# Mutating a minibinder against ApaG

The target is protein ApaG from Alphaproteobacteria.

Target sequence: MYRQTTHGIEVTARPEFLEDESAPEKSRWFWAYTIIIANHSERTVQLESRFWRITNAAGKVEEISGPGVIGEQPILTPGDSFQYTSGCPLDTESGTMFGHYIMRLADGNSLVVKIPPFSLDLPSKKRTLN

Starting binder: MKGLTVQIRGGKEIRALLFFAPDPDDPDGRYHFFHLYYYVDDDGVKIEKLYNDTTNSIVENKDFKKKLKKKIL

The two are predicted to dock like this:
Amino acid sequence: MYRQTTHGIEVTARPEFLEDESAPEKSRWFWAYTIIIANHSERTVQLESRFWRITNAAGKVEEISGPGVIGEQPILTPGDSFQYTSGCPLDTESGTMFGHYIMRLADGNSLVVKIPPFSLDLPSKKRTLN
Amino acid sequence: MKGLTVQIRGGKEIRALLFFAPDPDDPDGRYHFFHLYYYVDDDGVKIEKLYNDTTNSIVENKDFKKKLKKKIL
């Protein structure tokens, strides 16, 4: 389980390999990842921007930043949660992702909320024999 | 295709289909990651929004939306 809490904001990451979308013979491996953000703090936050660092199995690094997630900048009041799914293409059969969100407070200050590092892996074949 | 998110907005059940596909507006035909938000009523599939996650933009290409709509049915 990939989960980390920063400033009372809990981030959970759930990667899934998209076998039907992938083409390993063309060096295309695709993952979806679902992010769940839960506000356990007493403060209202707005997800303003994201940052990702993605490393493939050859050690190649890509960094992505931008406003919001999936075209949204959700506002989370105390006790709220928000879930979204996005995709990550790799040109290797495995890799890692981590990053952070910038959360805007009502007073104009910001919080850096960490995204737990998680692995993008191929599913194990042993589980299919039973 | 992964149709995995279920949302209720304004009394409609909005579904999401997440997938990689060649982007018709990419001159190299590269694969982009798309979010197709849609619902189903008595008249069939209705597209709420098609989002290109790779370009961080709303898709306006009507022919592409039409082709995707047919694949859902």

All structures and binding outcomes here are computed predictions, not measurements.

## 1. Q7Y and F33V

In the starting binder, our first template, Q7 has no steady target contact and F33 rests on target S86 and G87. Is the Q7Y/F33V mutant predicted to bind worse?

No, far better, and it becomes the template. V33 meets target G87 and P89, while Y7 makes no lasting contact. Valine may fit this strand more closely, though neither mutation is tested alone.

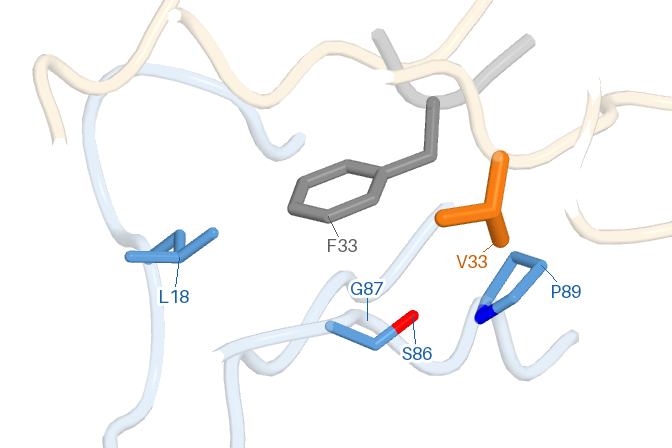
F33V, with the old side chain gray, the new one orange, and target S86, G87 and P89 blue. These views use one predicted model apiece and draw its polar contacts as dashes; a bond that most other predictions lack is treated as absent in the text.

## 2. M1H and N56W

Binder M1 hydrogen-bonds through its backbone to target E21; N56 bonds to target R50 and touches P67. Is predicted binding stronger or weaker with M1H and N56W?

Far weaker, so the template stays. The mutant cannot be placed reliably. Tryptophan may be too bulky for asparagine's polar site.

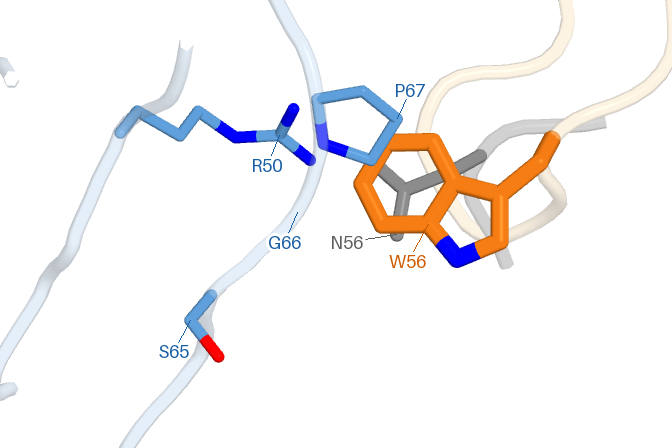
N56W beside target R50 and P67.

## 3. L4H and Y51M

Binder L4 touches target T85, and Y51 covers target I70 and G71. What is the predicted net effect of L4H and Y51M on binding?

A large loss. H4 has no steady partner, and M51 only grazes target G71. A flat ring probably covers this glycine-containing loop better than a flexible chain.

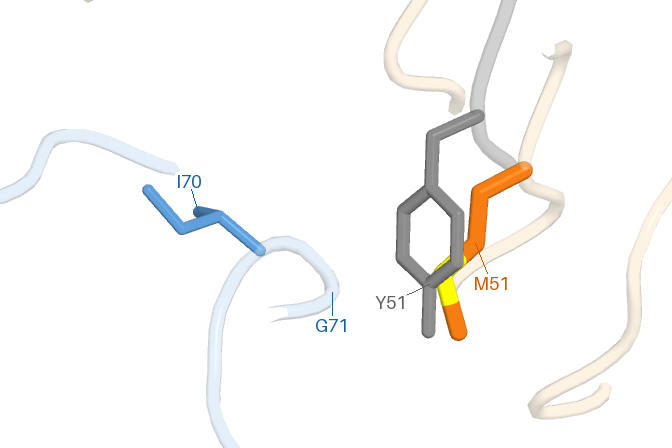
Y51M near target I70 and G71.

## 4. M1D and F20L

Binder M1 bonds to target E21, while F20 nestles among target L18, F30, G87 and P89. Is the computed effect of M1D and F20L on affinity positive, negative or null?

Strongly negative. The binder shifts, D1 loses the bond, and L20 keeps only target F30 and P89. Leucine may underfill this hydrophobic patch, and target E21 may repel aspartate.

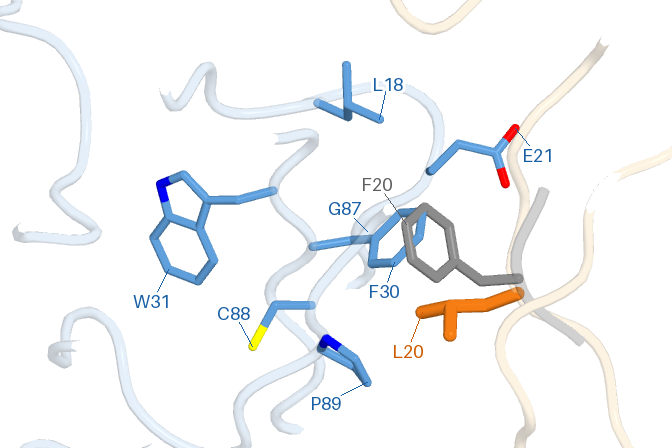
F20L among target L18, F30, G87 and P89.

## 5. F20V and H35Y

Binder F20 occupies that hydrophobic patch; H35, on the third strand, touches target I70 and S86 and hydrogen-bonds to the T85 backbone. Does the F20V/H35Y mutant retain, exceed or fall short of the template's predicted binding?

It falls far short. No dependable arrangement emerges. Valine may leave a gap, while tyrosine may crowd histidine's site.

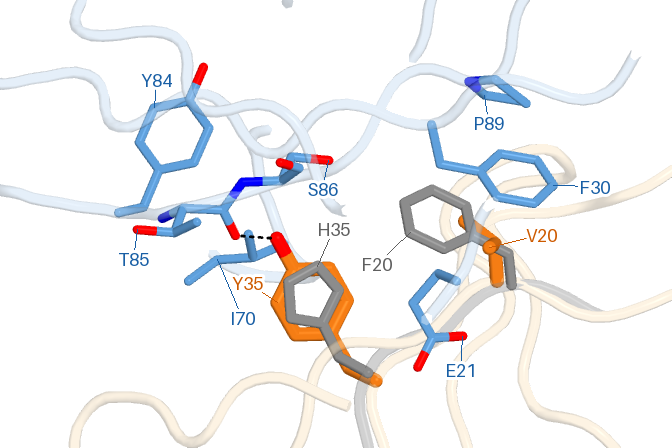
H35Y and F20V with target F30, I70, T85 and P89.

## 6. F20I and Y51G

Binder F20 lies against the patch around target F30, and Y51 against target I70 and G71. What consequence do F20I and Y51G have for modelled binding?

It becomes much weaker. The binder's placement is uncertain, plausibly because removing both rings strips packing from separate parts of the interface.

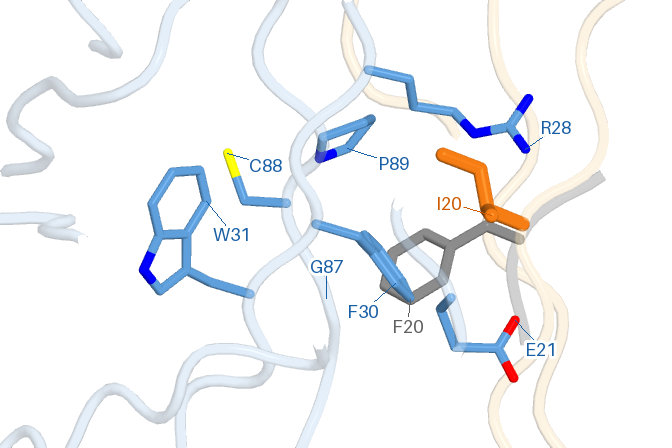
F20I near target F30, G87 and P89.

## 7. K2R and V33N

Binder K2 forms a salt bridge with target E16 and touches A32; V33 contacts target G87 and P89. Is the K2R/V33N mutant expected to bind worse than the template?

Yes, worse. R2 keeps the bridge but trades target A32 for L18. N33 touches target F30 and bonds to the G87 backbone, while binder F20 loses target L18 and G87. The new hydrogen bond may not repay the disturbed packing.

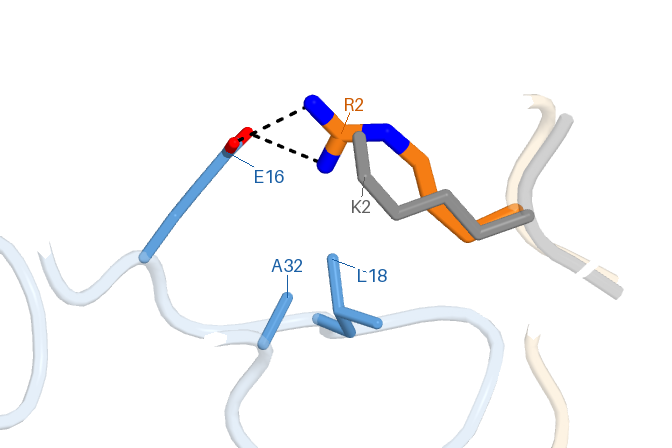
K2R with target E16, L18 and A32.

## 8. L18Y and Y51F

Binder L18, on the second strand, touches target A32 and S86; Y51 covers target I70 and G71. Do L18Y and Y51F make predicted binding stronger or weaker?

Weaker. F51 preserves the ring's contacts. Y18 exchanges target S86 for T85, while binder K2 loses target A32 and binder L4 loses target T85. The larger Y18 may displace these neighbours, outweighing new polar contacts elsewhere.

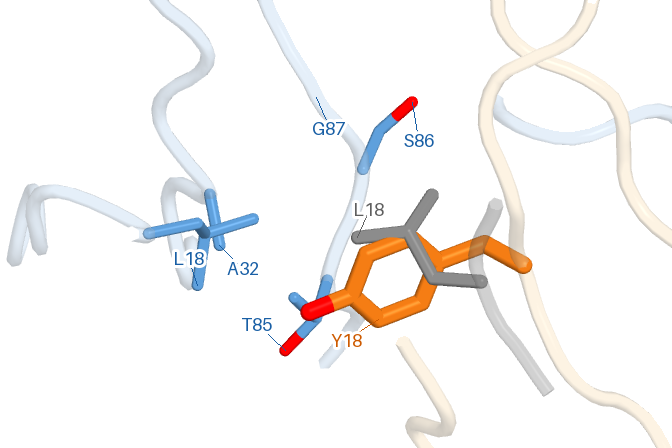
Binder L18Y beside target A32, T85 and S86.

## 9. V33F and N56G

Binder V33 sits against target G87 and P89, and N56 against target R50 and P67. What net change in binding is predicted for V33F and N56G?

A large loss. No trustworthy structure shows why, but restoring the bulky starting phenylalanine and deleting asparagine's hydrogen-bonding side chain could both contribute.

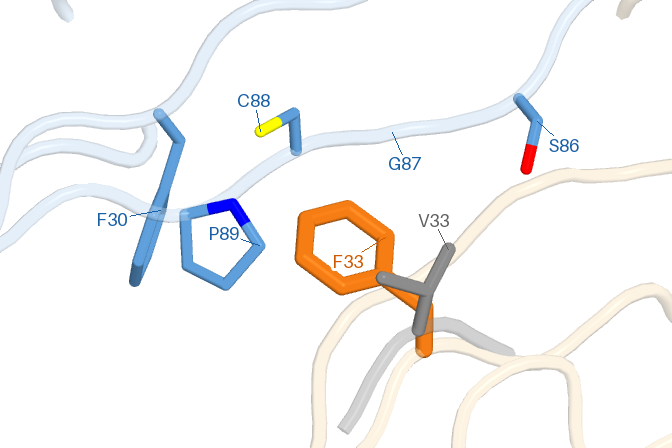
V33F near target G87 and P89.

## 10. Y31P and L73E

Binder loop residue Y31 touches target R28 and F30, hydrogen-bonding to the former; the binder's terminal L73 has no steady contact. Is the expected effect of Y31P and L73E on affinity positive, negative or null?

Positive, and this mutant becomes the template. P31 rests on target F30 and P89, binder R30 gains a salt bridge to target E62, and E73 stays unengaged. Proline may stiffen the loop while adding a nonpolar face, though E73 could contribute indirectly.

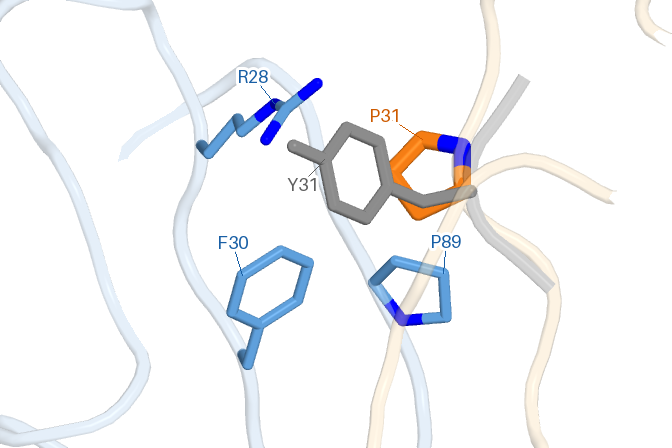
Y31P with target R28, F30 and P89.

## 11. T5P and N56D

Binder T5 lacks a steady partner; N56 hydrogen-bonds to target R50 and the S65 backbone and touches P67. Does the T5P/N56D mutant match, exceed or fall short of the template's computed binding?

It falls far short. P5 reaches target A32 and T85, and D56 keeps only target R50, as a salt bridge. The binder shifts, releasing target E16 and E21. Proline may distort the N-terminal loop, and aspartate lacks asparagine's hydrogen-bond donor.

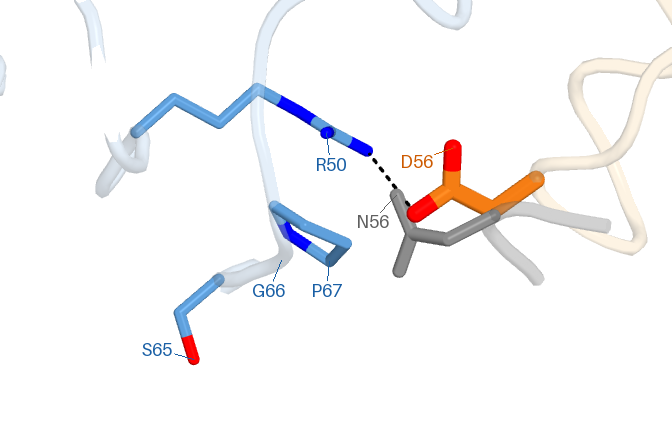
N56D beside target R50, S65 and P67.

## 12. H35N and D53E

Binder H35 contacts target I70, T85 and S86; D53 forms a salt bridge with target R50 and bonds to S86. What do H35N and D53E do to predicted binding?

They weaken it greatly. In the shifted complex, N35 keeps only the bond to target T85, and E53 holds target S86 but loses R50. Histidine's ring and aspartate's shorter reach may both matter.

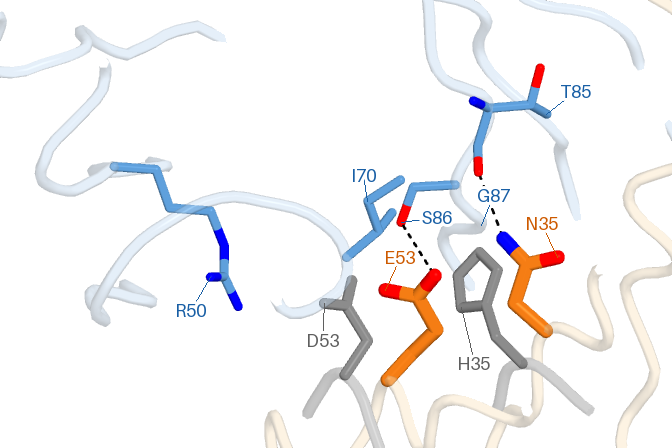
D53E and H35N with target R50, I70, T85 and S86.

## 13. L4M and T5P

In the binder's N-terminal loop, L4 touches target T85, while T5 has no lasting contact. Is the L4M/T5P mutant predicted to bind worse?

Yes, worse. Neither new residue engages steadily, and binder M1 and K2 release target E21 and E16. The earlier T5P mutant loses these bonds too, suggesting that proline misdirects this loop.

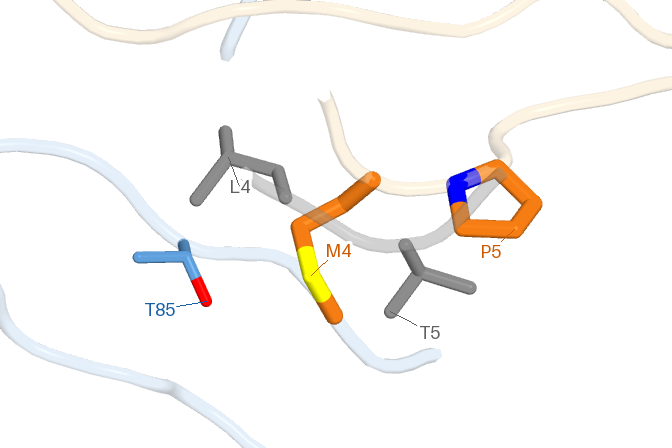
L4M and T5P near target T85.

## 14. P31L and V33A

Binder P31 touches target F30 and P89, and V33 touches target G87 and P89. Is modelled binding stronger or weaker after P31L and V33A?

Much weaker. The mutant finds no convincing position. Leucine may loosen the loop, and alanine may be too small to replace valine.

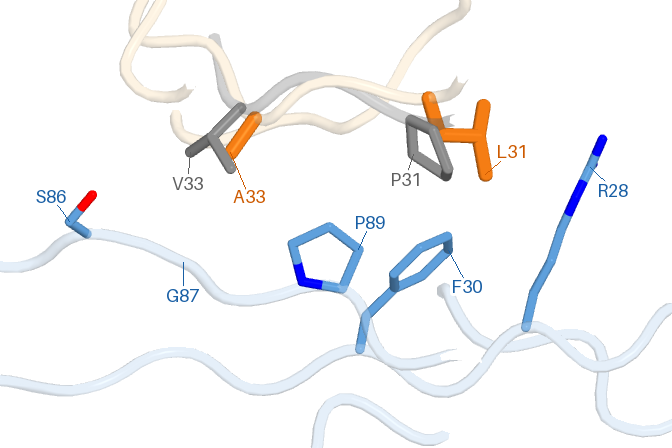
P31L and V33A beside target F30, G87 and P89.

## 15. F20Y and H35N

Binder F20 contacts target L18, F30, G87 and P89; H35 contacts target I70, T85 and S86. What is the computed net effect of F20Y and H35N on binding?

A large loss. Y20 trades target L18 and G87 for E21 and R28, and N35 only brushes histidine's partners. The added hydroxyl may redirect the ring, while asparagine offers less packing surface.

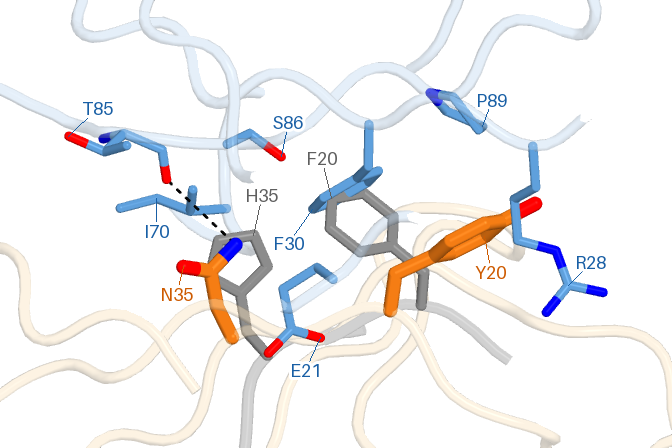
F20Y and H35N with target E21, R28, F30, I70 and T85.

## 16. V6S and H35S

Binder V6 has no steady partner; H35 bonds to the target T85 backbone and touches I70 and S86. Is the predicted effect of V6S and H35S on affinity positive, negative or null?

Strongly negative. The binder moves, with S6 merely skimming target Q83, and S35 target T85 and S86. Serine is probably too short to replace histidine.

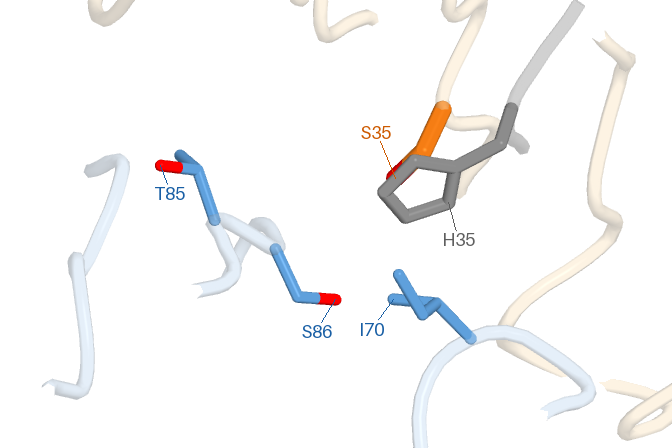
H35S near target I70, T85 and S86.

## What ApaG wants from a binder

The best design is mutant 10, carrying Q7Y, Y31P, F33V and L73E. Its interface is confidently modelled, and it is predicted to bind far better than the start.

Final binder: MKGLTVYIRGGKEIRALLFFAPDPDDPDGRPHVFHLYYYVDDDGVKIEKLYNDTTNSIVENKDFKKKLKKKIE

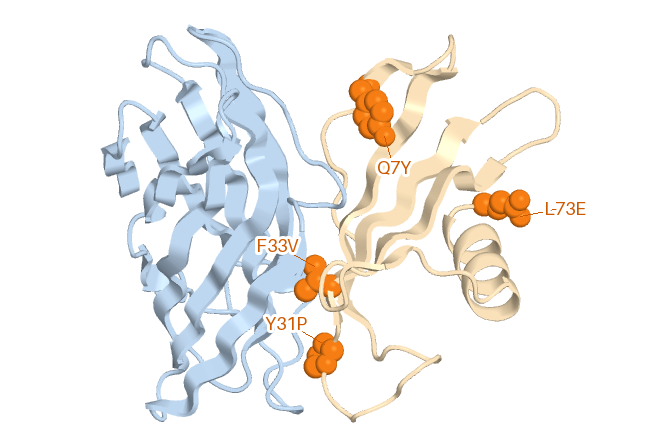
The final complex, with the target pale blue, the binder pale orange and side chains changed from the start as orange spheres.

Because the mutations come in pairs, individual preferences are inferences. Around target F30, G87 and P89, the predictions favor closely fitted nonpolar binder residues: phenylalanine at 20, proline at 31 and valine at 33. They favor histidine at 35, which both packs and bonds to the target T85 backbone, and an aromatic ring at 51 over target I70 and G71.

Near target R50, they favor the binder's short, polar D53 and N56. They also favor binder leucines at 4 and 18, and an N-terminal loop that lets M1 and K2 reach target E21 and E16. They argue against shrinking or enlarging binder positions 20, 33 and 35, placing proline at 5, or giving up good packing for a new polar contact.